The starting design is an antibody Fv modelled against a cold-shock protein, with its CDR-H3 loop lying along one of the target's strands.

Target sequence: MQGTVATYDAATRSGVLLLDDGTELAFPARAFDASGLRLLRLGQRVRVETDGAGEIVRVTLPTMP

Starting design: VH: EVQLVQSGAEVKKPGSSVKVSCKASGGTFSGRAVSWVRQAPGQGLEWMGGIFSDIGLLNYAQKFQGRVTITADESTSTAYMELSSLRSEDTAVYYCARGPKFELLYLASWGQGTLVTVSS VL: NFMLTQPHSVSESPGKTVTISCTRSSGSIGRYSVYWYQQRPGSAPTTVIYRNKYRPSGVPDRFSGSIDSSSNSASLTISGLKTEDEADYYCQSSDMRKFIAVFGGGTKLTVL

Backbone model:
């Protein structure tokens, strides 16, 4: 799934995404931390990865493996 | 399946406050947003505010800012909406609604509603 | 900050098709998901369309949702109308700048 960062709070390392289908999706710190990125900026394009149970496991750049 | 069970009907005097509860029976609010929506008799649905505790999101519709307080108690799987300085136009049915995991503002499941009557 | 405008009422005969519009006053309708809720008298609302066009389990395929960017509106279409479809219908969308949901004014559907 791909989308855009709508909010990011550096103190909590969490935020909200607007996905390409218009869905508004919250992401927890553990999903951001899995990216290895230092921060996200508003308007940043991202990819969302989920596990087999539908949990959000990583929010990262679309070009990263 | 989860049921959202709300507290019972209330009759209040103008100027008082009401606190409505919403319990997720057979489930939880963890990872899910909770919204409060009201409906005055013969009127439409009106979003009052919502909470997503996992990342500290809380917001209120401008109309209710300053009079509404929304909280959640994860240990009891119960959300609360308190509306203060009640007026006769606050007579309405008050609903809680819960979203799917991580998806904000989609009101996928609704409580049965709580009638609050404000009269002198 | 924005409004969703619906017709106050619509009516149509059993077996026919009705379309209920939902027009967004500012910002693109296509950028934020639109949800549609049905409410029968005395009952809580239930979802008939989520994420613009999808039906929850148990909602008949005669309910469909669409987006029209040129008119900045969403539509709920109900084909093969049944008397049980008589209800109030609400659209809902959001604006993530403010973490705020907004409902349309609602549409009373009468099936004559």
């Amino acid at each position: 799934m791909q989308g855009t960062v709508a909010t990011y709070d550096a103190a909590t390392r969490s935020g909200v995404l607007l996905l390409d289908d218009g869905t508004e999706l919250a992401f927890p710190a553990r999903a951001f931390d899995a990216s290895g990125l230092r921060l996200l900026r508003l308007g940043q394009r991202v990819r969302v990865e989920t596990d087999g149970a539908g949990e959000i496991v990583r929010v990262t750049l679309p070009t990263m493996p | 399946e989860v049921q959202l069970v709300q507290s019972g009907a209330e009759v209040k005097k103008p100027g008082s406050s009401v606190k409505v509860s919403c319990k997720a029976s057979g489930g939880t609010f963890s990872g899910r947003a909770v919204s409060w929506v009201r409906q005055a008799p013969g009127q439409g649905l009106e979003w009052m505010g919502g909470i997503f505790s996992d990342i500290g999101l809380l917001n209120y519709a401008q109309k209710f800012q300053g009079r509404v307080t929304i909280t959640a108690d994860e240990s009891t799987s119960t959300a609360y909406m308190e509306l203060s300085s009640l007026r006769s136009e606050d007579t309405a049915v008050y609903y809680c609604a819960r979203g799917p995991k991580f998806e904000l503002l989609y009101l996928a499941s609704w409580g049965q509603g709580t009638l609050v009557t404000v009269s002198s | 900050n924005f409004m969703l405008t619906q017709p106050h009422s619509v009516s149509e005969s059993p077996g026919k098709t009705v379309t209920i519009s939902c027009t967004r006053s500012s910002g693109s309708i296509g950028r934020y998901s639109v949800y549609w809720y049905q409410q029968r008298p005395g009952s809580a609302p239930t979802t008939v369309i989520y994420r613009n066009k999808y039906r929850p389990s148990g909602v008949p395929d005669r309910f469909s949702g669409s987006i029209d960017s040129s008119s900045n509106s969403a539509s709920l279409t109900i084909s093969g109308l049944k008397t049980e479809d008589e209800a109030d219908y609400y659209c809902q969308s959001s604006d993530m700048r403010k973490f705020i949901a907004v409902f349309g004014g609602g549409t009373k559907l009468t099936v004559l």

All structures and binding effects here are predictions, and experiments might show otherwise. Binder residues carry H: (heavy) or L: (light), target residues have no prefix, and numbering is sequential along each chain.

In CDR-H3, H:F102 and H:L104 form backbone hydrogen bonds with A26 and E24, respectively. H:F102 also rests against L25, P28, E55 and I56, and H:K101 forms a salt bridge with E55. CDR-H2 meets S14, G15 and A26, while the light chain covers L18 and D21 through E24. Each mutant is built on and compared with the best design so far, called the working design.

## Mutant 1

H:F102Y is predicted to improve binding and is carried forward. Tyrosine keeps the backbone bond to A26 and the packing on L25 and I56, loses P28, and adds hydrogen bonds to R30 and E55. Its hydroxyl probably suits the charged rim of this nonpolar patch.

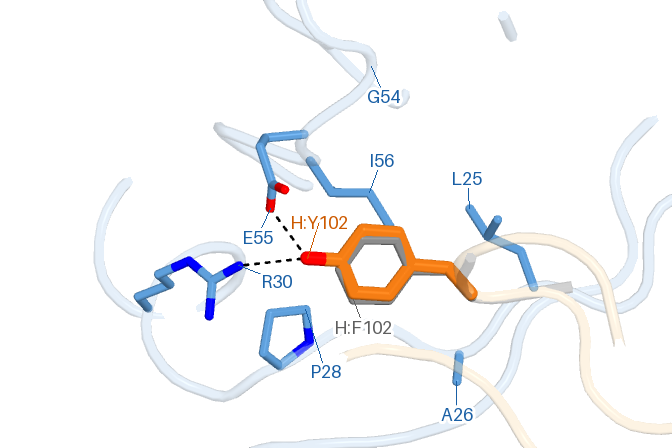
H:F102Y is shown with the old side chain gray, the new one orange, and target residues including L25, R30 and E55 blue. These views use one predicted model apiece and draw its polar contacts as dashes; the text counts only contacts that most of the models share.

## Mutant 2

H:I55V/H:L105F improves predicted binding, and both substitutions are kept. In CDR-H2, the smaller valine still touches A26 and P28. Phenylalanine lies against E24, which leucine only grazed, and L:Y35 gains a hydrogen bond to that glutamate. Better enclosure of E24 may explain the gain, though neither substitution is tested alone.

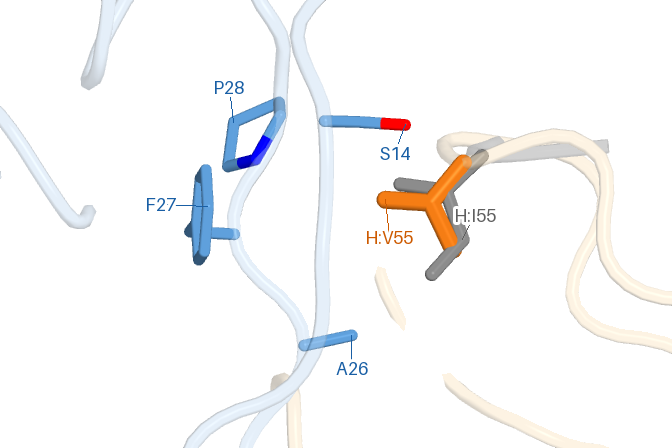
H:I55V is shown beside S14, A26, F27 and P28.

## Mutant 3

L:R31S/L:S94G is also expected to improve binding and joins the working design. Either residue at L:31 only brushes L18, while glycine gives up the hydrogen bond from L:S94 to E24. The contacts do not explain this gain.

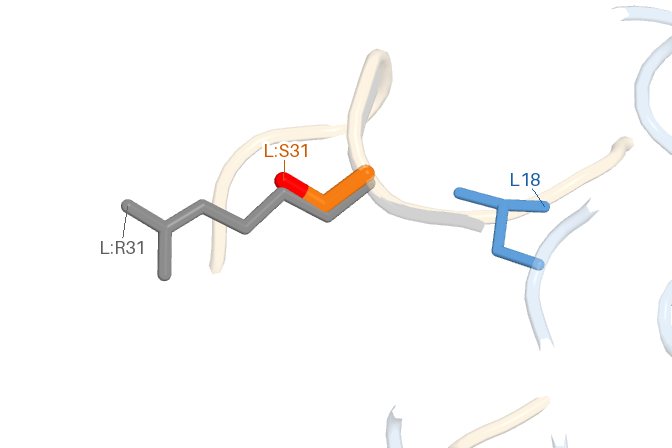
L:R31S is shown near L18.

## Mutant 4

L:S31E/L:Y35F is predicted to impair binding and is set aside. Removing the tyrosine hydroxyl breaks its hydrogen bond to E24, and H:F105 loses its packing there too. Since L:31 stays peripheral, disruption around E24 seems the likelier cause.

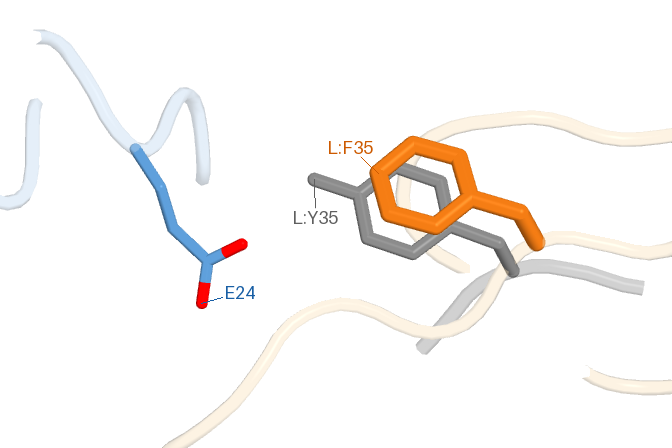
L:Y35F is shown with E24.

## Mutant 5

H:Y102L/L:R97N greatly impairs modelled binding. Leucine retains L25, I56 and the backbone bond to A26, but loses P28 and the hydrogen bonds to R30 and E55. Asparagine touches T7 as arginine did, so suspicion falls mainly on the missing tyrosine.

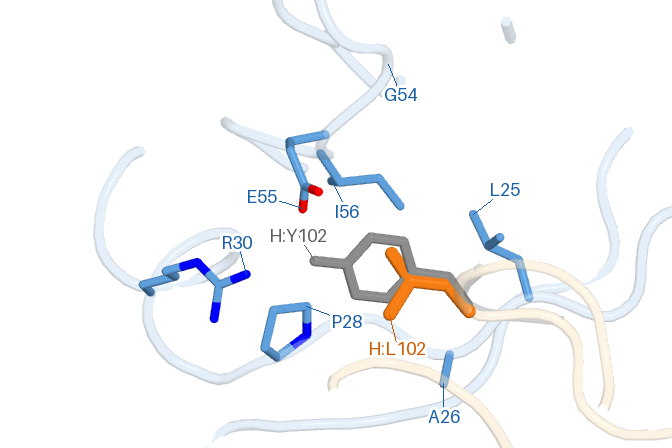
H:Y102L appears among L25, P28, R30, E55 and I56.

## Mutant 6

H:V55L/L:Y35R is predicted to impair binding severely. The longer leucine adds contact with F27, while H:F52 loses A26. Arginine replaces the hydrogen bond to E24 with a salt bridge. These additions look favorable, but crowding in CDR-H2 may outweigh them.

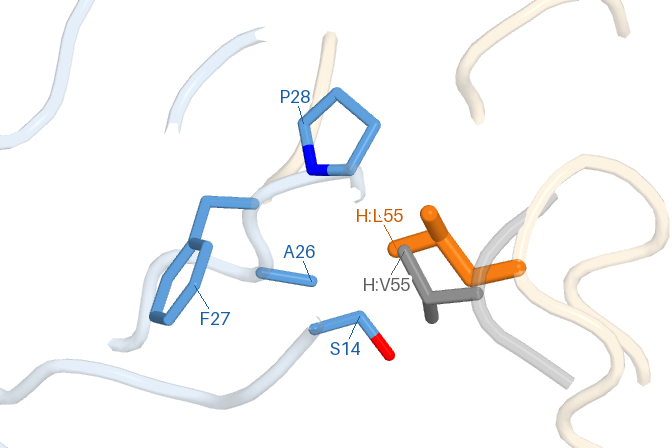
H:V55L appears beside S14, A26, F27 and P28.

## Mutant 7

H:K101N/L:R51K leaves predicted binding about the same and is not adopted. Lysine at L:51 preserves the salt bridge to D21 and the hydrogen bond to T23. Asparagine forfeits the salt bridge to E55, a loss perhaps offset by a new one between H:D54 and R30.

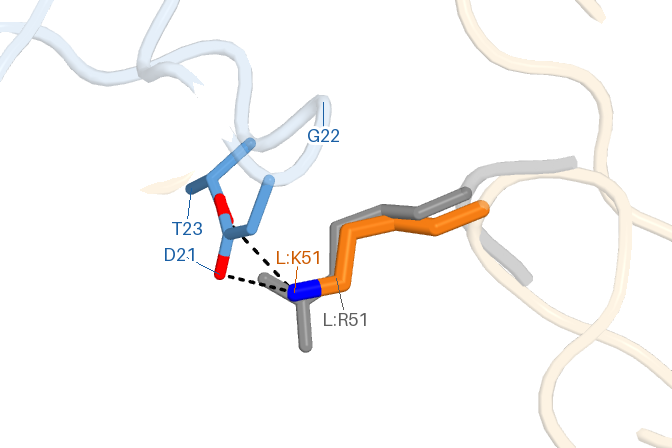
L:R51K is shown with D21, G22 and T23.

## Mutant 8

H:P100G/H:F105L sharply impairs computed binding. Leucine fails to hold E24 as the ring did, and the L:Y35 hydrogen bond to E24 disappears. Neither residue at H:100 makes lasting contact with the target, but exchanging rigid proline for flexible glycine may loosen CDR-H3.

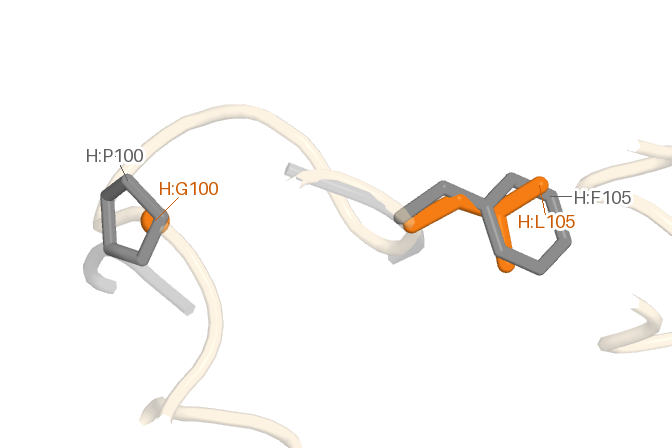
H:P100G/H:F105L is shown with the old binder superimposed on the new pose.

## Mutant 9

L:S31K/L:M96V has little effect on predicted binding, so the working design stands. Valine keeps V16, L18 and E24 but no longer reaches A6, and lysine scarcely meets L18. Elsewhere, H:F105 loses E24, while H:V55 gains a backbone hydrogen bond to S14 and L:Y32 settles against L18. These changes may cancel out.

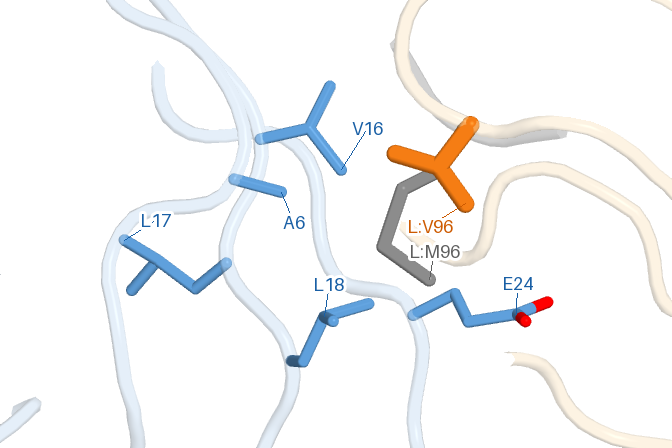
L:M96V appears among A6, V16, L18 and E24.

## Mutant 10

H:Y102T/H:L104V is expected to impair binding greatly. The mutant cannot be placed reliably on the target, so its contacts are unknown. Both original residues pair with the target's backbone, and shorter, β-branched side chains may not supply the packing that supports this pairing.

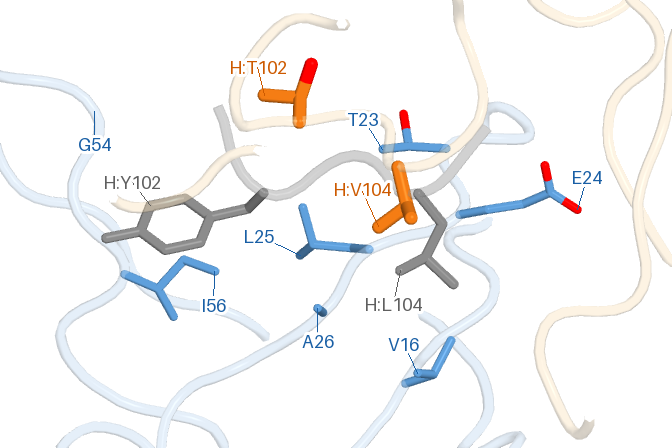
H:Y102T/H:L104V is laid onto the earlier pose beside V16, E24, L25, A26 and I56.

## Mutant 11

H:L57F/L:R51K impairs predicted binding. Phenylalanine presses against G15 and V16, where leucine only skimmed V16, and L:Y35 loses its bond to E24. Lysine again preserves the L:51 contacts and was tolerated in mutant 7, which suggests that bulk at H:57 is responsible.

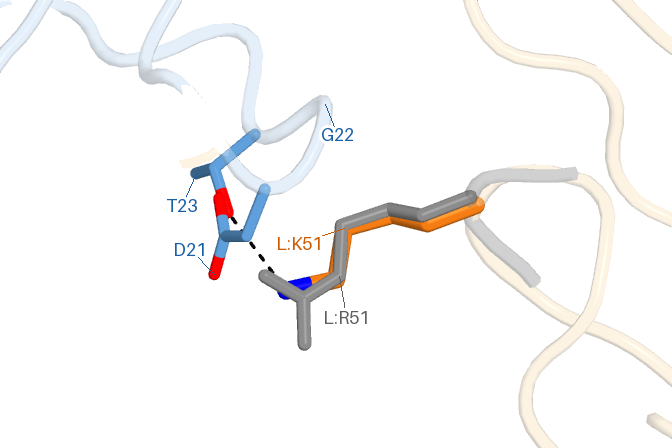
L:R51K appears beside D21, G22 and T23.

## Mutant 12

H:L104D/L:Y35R is predicted to impair binding strongly, and no dependable pose emerges. Aspartate would replace the nonpolar contact on V16 with a negative charge near E24. That is a plausible cause, although the arginine could contribute.

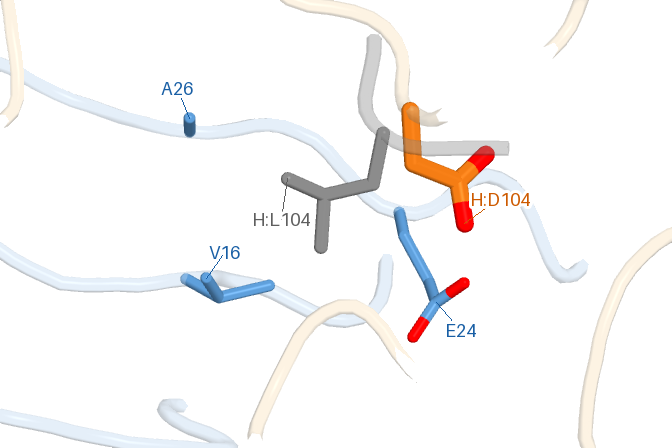
H:L104D is shown with V16, E24 and A26.

## Mutant 13

H:L57R alone greatly impairs modelled binding. Arginine trades a marginal contact with V16 for a hydrogen bond to T7, and H:F105 loses its packing on E24. Together with mutant 11, this suggests that H:57 accommodates large side chains poorly, even when they make new contacts.

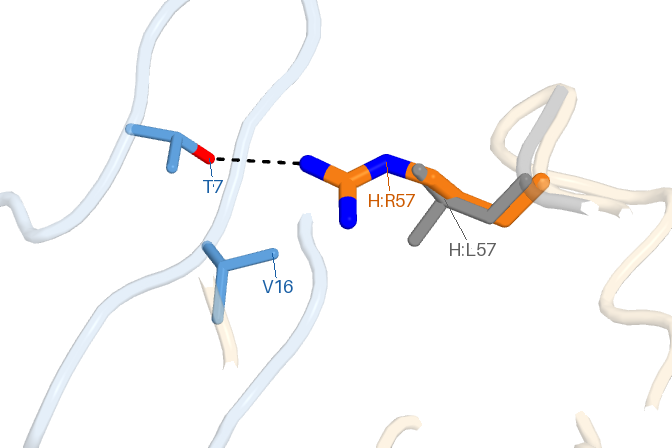
H:L57R is shown near T7 and V16.

## Mutant 14

H:V55N/H:L104M is expected to impair binding. Methionine keeps leucine's contacts with V16 and E24. Asparagine exchanges packing on A26 and P28 for hydrogen bonds to the backbone of G15 and F27, which may not repay the cost of removing water from its amide.

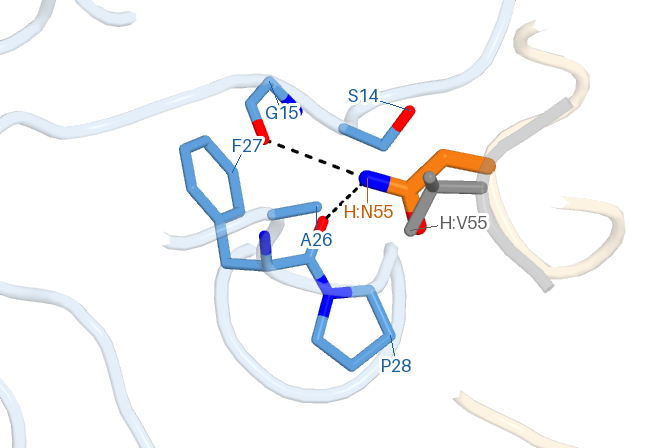
H:V55N appears among G15, A26, F27 and P28.

## Mutant 15

L:Y35R/L:Y54R leaves computed binding essentially unchanged and is not kept. L:R35 forms a salt bridge with E24, L:54 loses its faint contact with D21, and L:S33 and L:R51 lose contacts with G22. Arginine at L:35 can thus be tolerated, which points toward the heavy-chain substitutions in mutants 6 and 12.

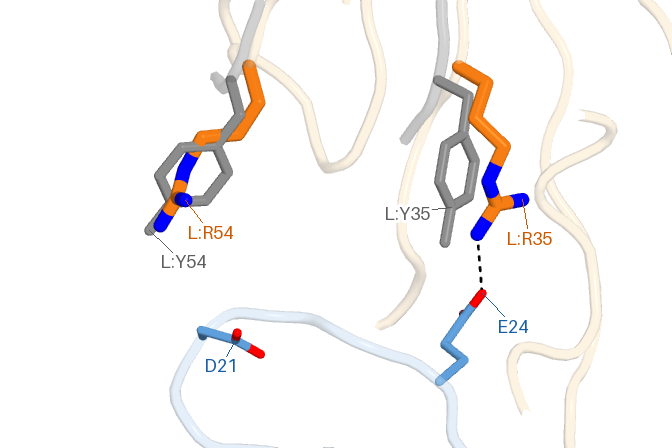
L:Y35R/L:Y54R is shown with D21 and E24.

## Mutant 16

L:R51S/L:R97L is predicted to impair binding. Serine hardly reaches D21, G22 or T23, giving up the salt bridge and hydrogen bond that both arginine and lysine provide. The L:97 contact shifts from T7 to A6, and L:Y54 now leans on D21. The lost charge pair probably matters most.

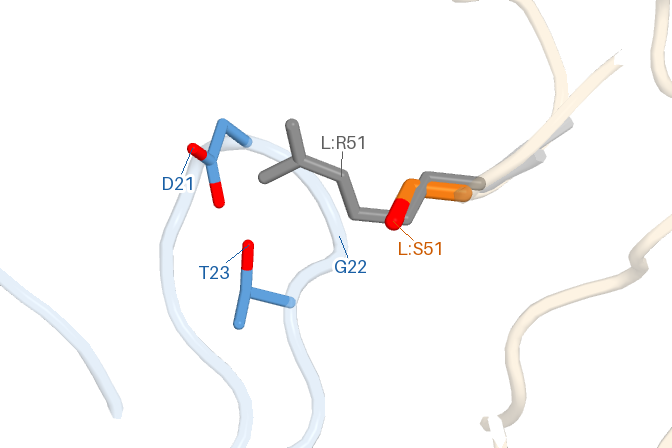
L:R51S is shown beside D21, G22 and T23.

## Mutant 17

H:F52L/L:R97F improves predicted binding and becomes the working design. Phenylalanine at L:97 covers A6 as well as T7, whereas leucine at H:52 largely withdraws from A26. H:Y102 stops packing on E55 but keeps its hydrogen bond there. Broader packing by CDR-L3 may account for the gain, though the two substitutions are not separated.

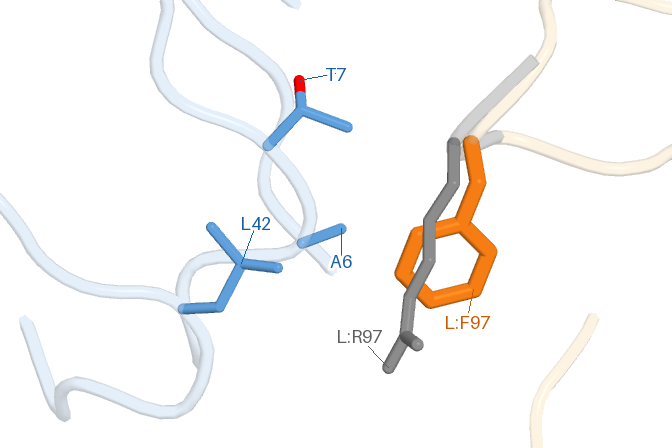
L:R97F appears with A6, T7 and L42.

## Mutant 18

H:Y102I/L:F97M severely impairs predicted binding and is discarded. No trustworthy pose is available for comparison. The mutant removes one ring from L25, A26, P28 and I56 and another from A6 and T7. As in mutants 5 and 10, losing the aromatic residue at H:102 is a likely cause.

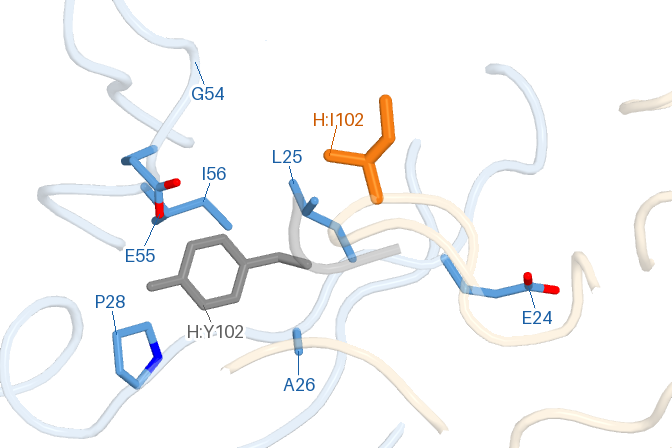
H:Y102I is shown among L25, A26, P28, E55 and I56.

## What the target wants

The best design of the series is mutant 17, predicted to bind far better than the start. It carries H:F52L/H:I55V/H:F102Y/H:L105F and L:R31S/L:S94G/L:R97F.

Final design: VH: EVQLVQSGAEVKKPGSSVKVSCKASGGTFSGRAVSWVRQAPGQGLEWMGGILSDVGLLNYAQKFQGRVTITADESTSTAYMELSSLRSEDTAVYYCARGPKYELFYLASWGQGTLVTVSS VL: NFMLTQPHSVSESPGKTVTISCTRSSGSIGSYSVYWYQQRPGSAPTTVIYRNKYRPSGVPDRFSGSIDSSSNSASLTISGLKTEDEADYYCQSGDMFKFIAVFGGGTKLTVL

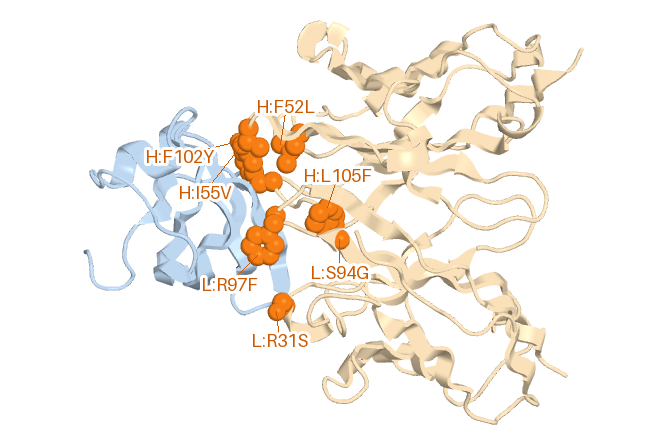
The final complex is shown with the target pale blue, the binder pale orange, and side chains that differ from the start as orange spheres.

The predictions favor a CDR-H3 that pairs with the backbone of E24 and A26. Tyrosine at H:102 has the clearest support, packing on L25, P28 and I56 while hydrogen bonding to R30 and E55. Around it, the favored arrangement has leucine at H:104 against V16, phenylalanine at H:105 against E24, and proline retained at H:100.

In the light chain, the predictions favor a hydrogen-bond donor at L:35 for E24, a positive side chain at L:51 for D21 and T23, a nonpolar one at L:96 over V16 and L18, and probably an aromatic ring at L:97 over A6 and T7. CDR-H2 fares best with modest nonpolar residues, valine at H:55 and leucine at H:57.

The same predictions argue against nonaromatic residues at H:102, a short or acidic residue at H:104, bulk at H:57, and leaving D21 or E24 without its polar partner. Most of these preferences are inferred from paired substitutions, and an added contact does not by itself mean better predicted binding.